The binder covered a patch where an extended stretch of target backbone ran beside a short, partly hydrophobic helix, with arginine and aromatic side chains around the rim. The target was a substrate-binding domain-containing protein from Aliivibrio, and the binder was a 67-residue minibinder.

Target sequence: MLRIGVSETVVHTWLPHYLALIHQNLPHLEVELIVDATINLRKELLARNIDIAILLGVVDEPNVVSQAICNYDLHWVASPALQQTQKNKVLNFAQWPLITYARNTSPYYEIERYFNTHNNQATRFYSASSLSASIRLAESGIGIAILPKEVIHTSLQNNTLEIIEADWSPSPLQFSVAYIDTPVNLMTMESVKLTFEAVKQYKNVN

Starting binder: MLDLRIYEKDDGFVVRVDRFDDDGRLLSREARDFTAAELRDFLRAAEDEDRVVEIFQPYTPGEAWEN

Computed backbone of the complex, before any changes:
């Protein structure tokens, strides 16, 4: 039994490739999958309740191997209908809710800090731990979301979301794979190697 | 203060609406089904009210009424 914790961004991008590679290369390995916010995944890894964490940022702890694996640029997006309500198609970020990320995550904090220090108007933040719900809310014209292109390819293709111009965008989402290597677990290490192959396969198709 | 927990479901959303007094005591809790358009109109109508909005994983029956 291998317990793997992943952030939701991974679920919506390369996780299916990873699970397929595990099935193909390690067919007798039982996998328990957990999807959670980075802060919880970090806690679960350190408590040894999961064997592998794929999460935002770096786990800077003794005995933890943390390896950068992928990053995704973030783009402000809104429905075309929302954009058409604005003069010259320039959205006023203070007028609309900003659909962000879960509280206590790096993206949530970075966005909140930017707008609190660089905007003299109140900004409304909706925290979101579900990318699929964030996409649906943005497509419905509820607000402006901040999302990787990789998770909204269909929405862009169907013109249900558009990337909008902004004076600022937050840092790219930087993901790492992390595990504890004391004691050495060969199945954990083999499964970690497959994460890098899964990302490679995902990039070749996208 | 309002605490809105929005859960995705197949054809819309379930929203748990919690209302608190100034001391943080829960005054009411209800769960309501919304289409996307109804939710948009609800959120816009309440935009001046002090609130926290959180969006969660897809709805599982029973979970909307638990802490």
């Amino acid at each position: 039994m291998l317990r793997i914790g992943v952030s939701e961004t991974v679920v919506h991008t390369w996780l299916p490739h990873y699970l397929a590679l595990i099935h193909q290369n390690l067919p007798h390995l039982e996998v328990e999958l957990i999807v959670d916010a980075t802060i919880n995944l970090r806690k679960e890894l350190l408590a040894r309740n999961i064997d592998i964490a794929i999460l935002l940022g770096v786990v800077d702890e003794p005995n933890v191997v943390s390896q950068a694996i992928c990053n995704y640029d973030l783009h402000w997006v809104a429905s075309p209908a929302l954009q058409q309500t604005q003069k010259n198609k320039v959205l006023n970020f203070a007028q609309w809710p900003l659909i962000t990320y879960a509280r206590n995550t790096s993206p949530y904090y970075e966005i909140e800090r930017y707008f609190n220090t660089h905007n003299n108007q109140a900004t409304r933040f909706y925290s979101a731990s579900s990318l699929s719900a964030s996409i649906r809310l943005a497509e419905s014209g509820i607000g402006i979301a901040i999302l990787p292109k990789e998770v909204i390819h269909t929405s862009l293709q169907n013109n249900t979301l558009e990337i909008i111009e902004a004076d600022w965008s937050p840092s790219p989402l930087q993901f790492s794979v992390a595990y504890i290597d004391t004691p050495v677990n060969l199945m954990t290490m083999e499964s970690v190697k497959l994460t890098f192959e899964a990302v490679k396969q995902y990039k070749n198709v996208n | 203060m309002l605490d809105l927990r929005i859960y995705e479901k197949d054809d819309g959303f379930v929203v748990r609406v919690d209302r608190f007094d100034d001391d943080g005591r829960l005054l009411s809790r209800e769960a309501r089904d919304f289409t996307a358009a109804e939710l948009r109109d609800f959120l816009r109508a309440a935009e001046d009210e002090d609130r926290v909005v959180e969006i969660f994983q897809p709805y599982t029956p029973g979970e909307a009424w638990e802490n």

All structures and effects came from comparing computed models of the interface, and none was measured.

At the start, the binder's fourth strand paired through V53 and I55 with the backbone of target S127 and S129. Binder E8 and F13 met the target helix carrying S132, A133, R136 and L137. The binder's own helix, including L39, R40, L43 and E47, lay across target I142, Y126 and R124.

Round 1 combined L39->V, E54->A and I55->N, and the modelled interface deteriorated. L39 had rested against target I142, E54 had only grazed target R103 and S127, and I55 had placed its side chain against target A128 and L137. The variant could not be docked reliably. A polar asparagine seemed ill suited to that hydrophobic spot, but the three effects could not be separated, and the starting design remained the baseline.

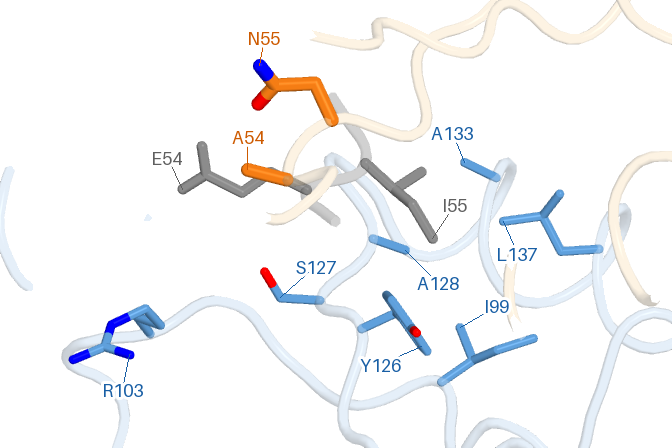
I55->N and E54->A near target R103, A128 and L137, with old side chains in gray, new ones in orange and target residues in blue. Dashes in these pictures mark polar contacts in a single prediction; the description keeps to bonds found in a majority of the models.

Round 2 introduced R51->Y and F56->K, a pair predicted to be strongly beneficial. On the fourth strand, R51 had hydrogen-bonded to target Y126 but held its positive charge close to target R124. Tyrosine removed that repulsion, lay against both residues and hydrogen-bonded to both. Loop position 56 made little contact before or after, so Y51 was the likelier cause, though it was never tested alone. Binder I55 also gained contact with target Y126 and A133, while binder E47 traded its salt bridge to R124 for a backbone hydrogen bond. Both mutations entered the baseline.

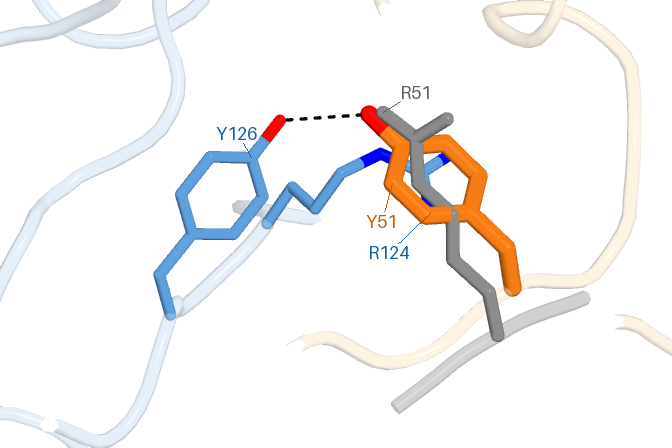
R51->Y beside target R124 and Y126.

Round 3 tried Q57->M, which was predicted to be neutral. The loop glutamine had hydrogen-bonded to the backbone of target S129. Methionine also had a backbone hydrogen bond with S129 and leaned on target D36, S129 and S130. Extra nonpolar contact with these polar residues apparently offered little, and Q57 stayed.

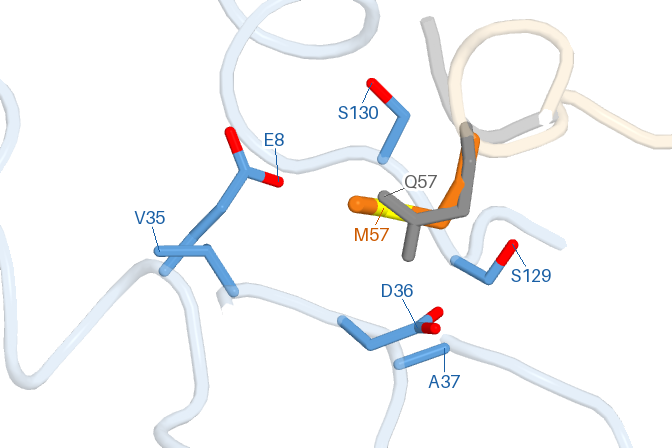
Q57->M near target D36, S129 and S130.

In round 4, E8->M with I55->V was far inferior by the score. On the first strand, E8 had formed a salt bridge with target R136 and a hydrogen bond with target S132. Methionine covered the same surface but could make neither bond. Valine, one carbon shorter than isoleucine, preserved the strand pairing while losing contact with target Y126 and one hydrogen bond to S129. Either set of losses could have mattered, and neither mutation was kept.

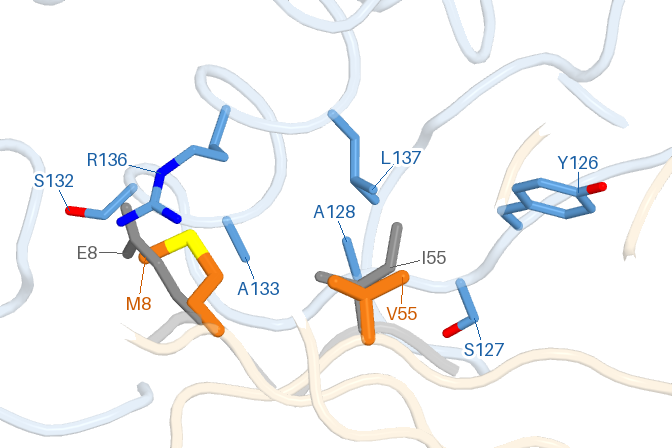
I55->V and E8->M with target Y126, A128, S132, R136 and L137.

Round 5 paired L39->A with I55->L and was expected to reduce affinity sharply. No dependable binding mode emerged. Alanine was probably too short to replace L39 against target I142. Leucine matched isoleucine in size but branched farther from the backbone, which may have fitted poorly among target A128, A133 and L137. The baseline stood.

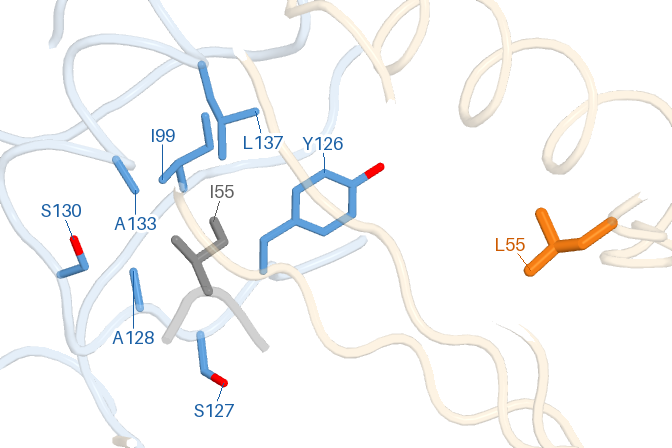
I55->L, laid onto the earlier design's pose, near target A128, A133 and L137.

Round 6 made I55->M alone, and the modelled interface deteriorated severely. Isoleucine had both paired with the target backbone and filled the space beside it, whereas the methionine variant had no trustworthy placement. Hydrophobicity was evidently insufficient, and the beta branch of isoleucine, which favors strand geometry, may have been important. I55 was retained.

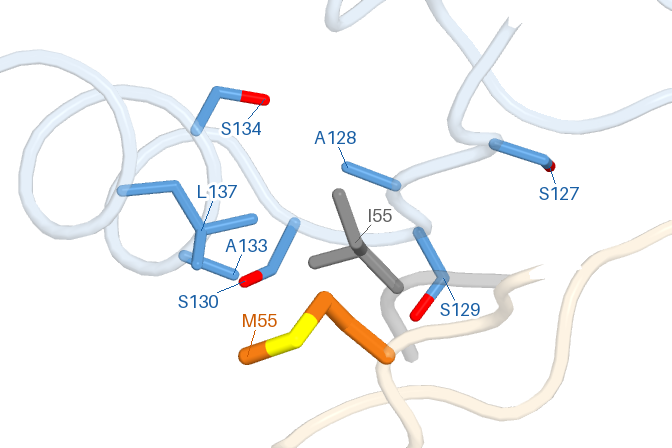
I55->M beside target S127, A128, A133 and L137.

In round 7, E47->R was predicted to be beneficial. This helix position had a backbone hydrogen bond with target R124 both before and after the charge reversal, so the contacts did not explain the gain. The glutamate's salt bridge had already disappeared in round 2, leaving none to sacrifice. R47 joined the baseline.

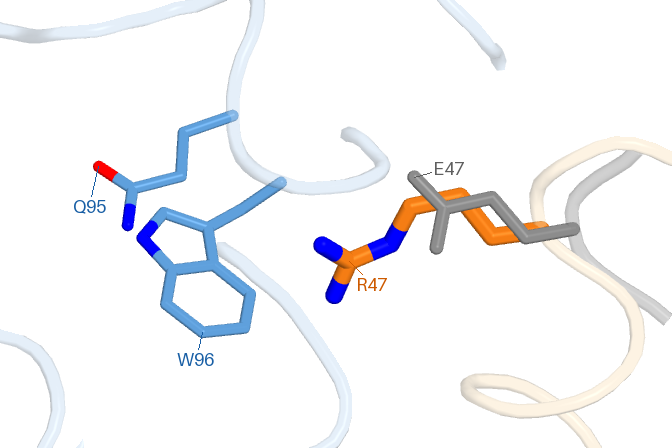
E47->R near target Q95 and W96.

Round 8 tested E8->M by itself, and it proved far inferior by the score. The glutamate had still held target S132 and R136, and with methionine the binder's position became uncertain. This suggested that, in this baseline, the polar bonds helped to locate the binder against the target helix. The mutation was dropped.

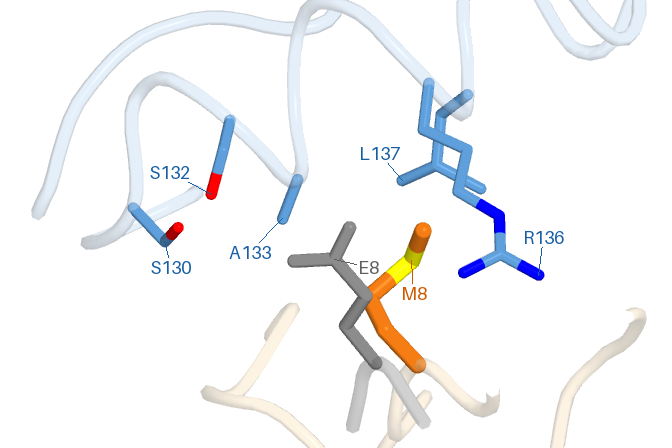
E8->M facing target S132, A133 and R136.

Round 9 brought together E8->M, I55->V and Q57->G, and the modelled interface improved. M8 again gave up the polar bonds while lying against target S132, A133 and R136. V55 lost target Y126 but held on to A128, A133 and L137, this time with all its backbone hydrogen bonds. Position 57 was marginal as either residue. A backbone hydrogen bond with target R136 shifted from binder K9 to D10, and binder R44 lost one to target G141.

These contacts did not account for the reversal from round 4. Glycine may have let the end of the strand relax, but R47 had also arrived since then, and Q57->G was never tried alone. All three mutations were carried forward as the new baseline.

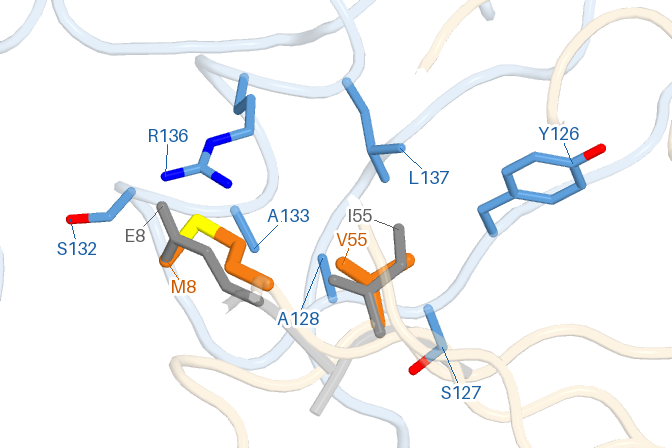
I55->V and E8->M with target A128, S132, A133, R136 and L137.

Round 10, V55->F, was expected to reduce affinity greatly. Valine had fitted against target A128, A133 and L137, and with phenylalanine the complex could not be modelled with confidence. The ring was probably too bulky to sit there while the strands stayed paired. V55 remained.

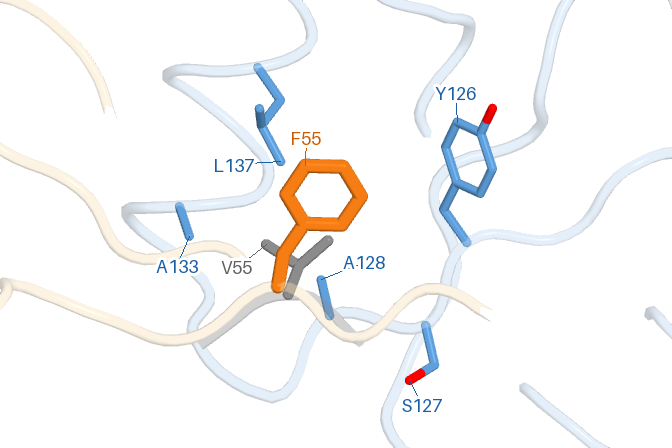
V55->F among target Y126, A128, A133 and L137.

In round 11, V53->S was predicted to be strongly deleterious. Like valine, serine paired with the backbone of target S127 and touched target Y126. However, binder V55 lost a hydrogen bond to target S129, and the bond to target R136 moved back from D10 to K9. A small polar side chain presumably covered the tyrosine ring less well and gave the strand less support, so valine was kept.

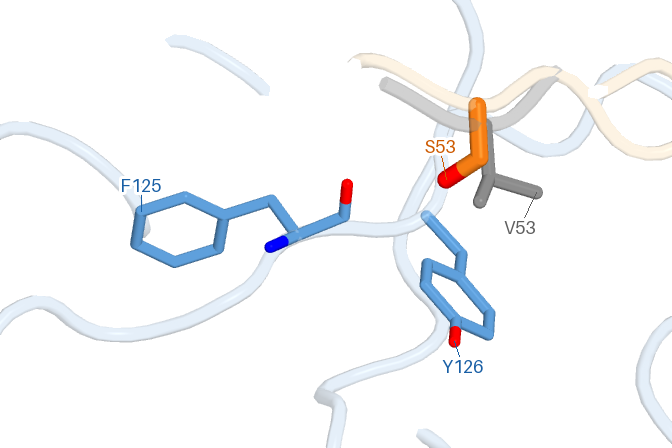
V53->S beside target F125 and Y126.

With V55->Y in round 12, the modelled interface deteriorated steeply. Valine's strand pairing and hydrophobic contacts gave way to a model with no reliable arrangement. As with phenylalanine, crowding near target A128 and L137 was a plausible cause, and the baseline was unchanged.

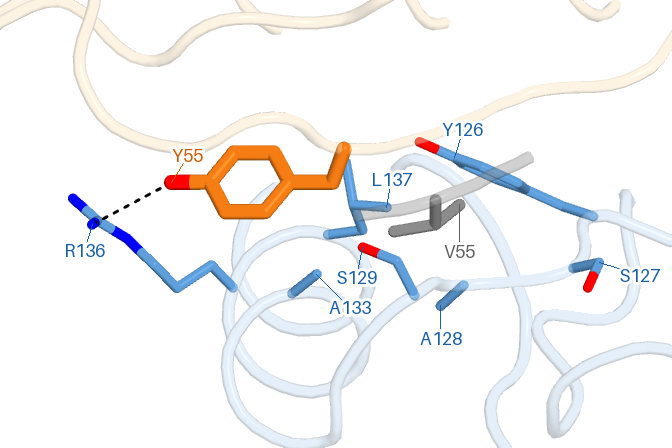
V55->Y near target A128, A133, R136 and L137.

Round 13 combined D11->N and R40->E and was inferior by the score. Loop position 11 only brushed target R136 in either form. On the helix, R40 had hydrogen-bonded to the backbone of target S140 and lain along target G141 and I142. The shorter glutamate hardly reached them and could not donate a hydrogen bond to a carbonyl. Binder E49 also lost its backbone hydrogen bond with target R124. R40->E seemed the likelier cause, but it was not isolated, and both mutations were set aside.

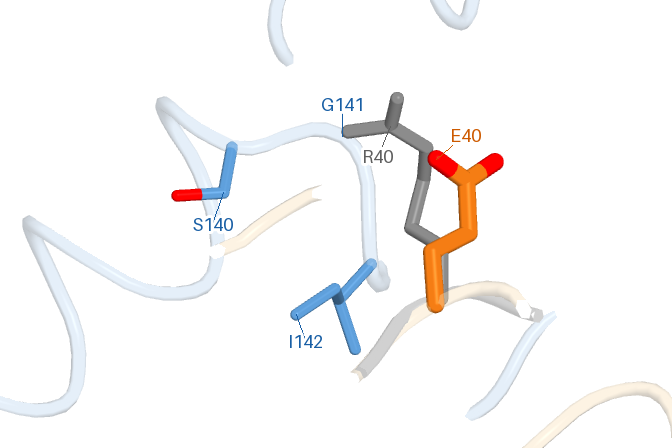
R40->E by target S140, G141 and I142.

Round 14 tried K9->Q, which was expected to leave affinity about the same. The first-strand lysine had scarcely met target R136, and the glutamine variant gained a backbone hydrogen bond with it. That bond had come and gone in other variants and appeared to count for little. K9 stayed.

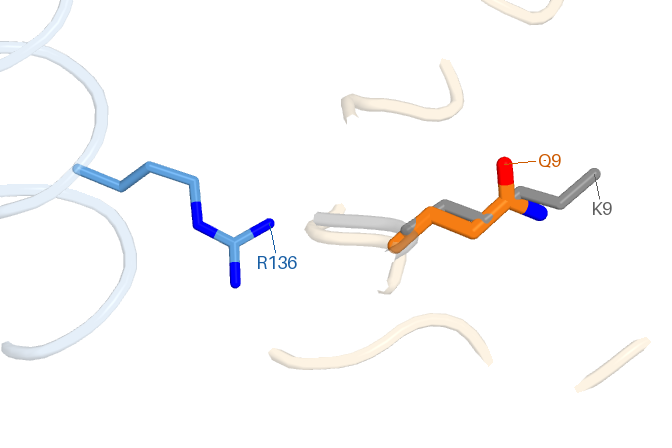
K9->Q next to target R136.

In round 15, L43->F was predicted to be deleterious. The helix leucine had rested on target Y126. Phenylalanine kept that contact and reached target I142 as well, while binder K9 regained its bond to target R136. The added contacts did not explain the decline, although the rigid ring may have strained the fit. L43 was retained.

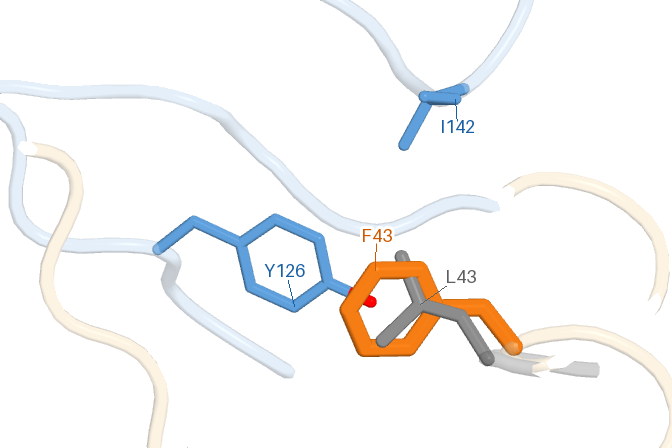
L43->F between target Y126 and I142.

The best design overall came from round 9 and carried E8->M, E47->R, R51->Y, I55->V, F56->K and Q57->G. It was far superior to the start by the score, and its interface was predicted with confidence.

Final binder: MLDLRIYMKDDGFVVRVDRFDDDGRLLSREARDFTAAELRDFLRAARDEDYVVEVKGPYTPGEAWEN

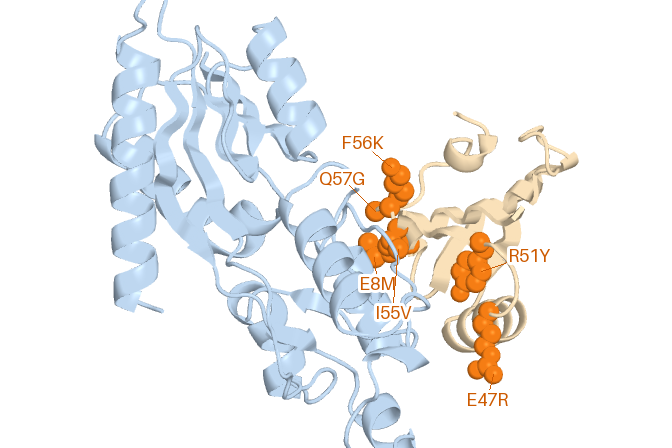
The whole final complex, with the target in pale blue, the binder in pale orange and the side chains that differ from the start as orange spheres.

The predictions favored a binder strand paired with target S127 and S129 and carrying compact, beta-branched hydrophobic residues: valine at 53, and valine or isoleucine at 55. Serine at 53 and methionine or aromatic rings at 55 fared badly. Beside target R124 and Y126, the favored design had tyrosine at binder position 51 in place of a like-charged arginine.

On the binder helix, the models preferred leucine to phenylalanine at 43 and arginine to glutamate at 47. They also supported keeping L39 and R40 against the target's S140 to I142 segment, although those were changed only alongside other positions. Against target R136, binder F13 supplied contact in both the first and final designs but was never varied. Position 8 appeared to need its glutamate except when methionine came with V55 and G57, so the predictions favored keeping those three together.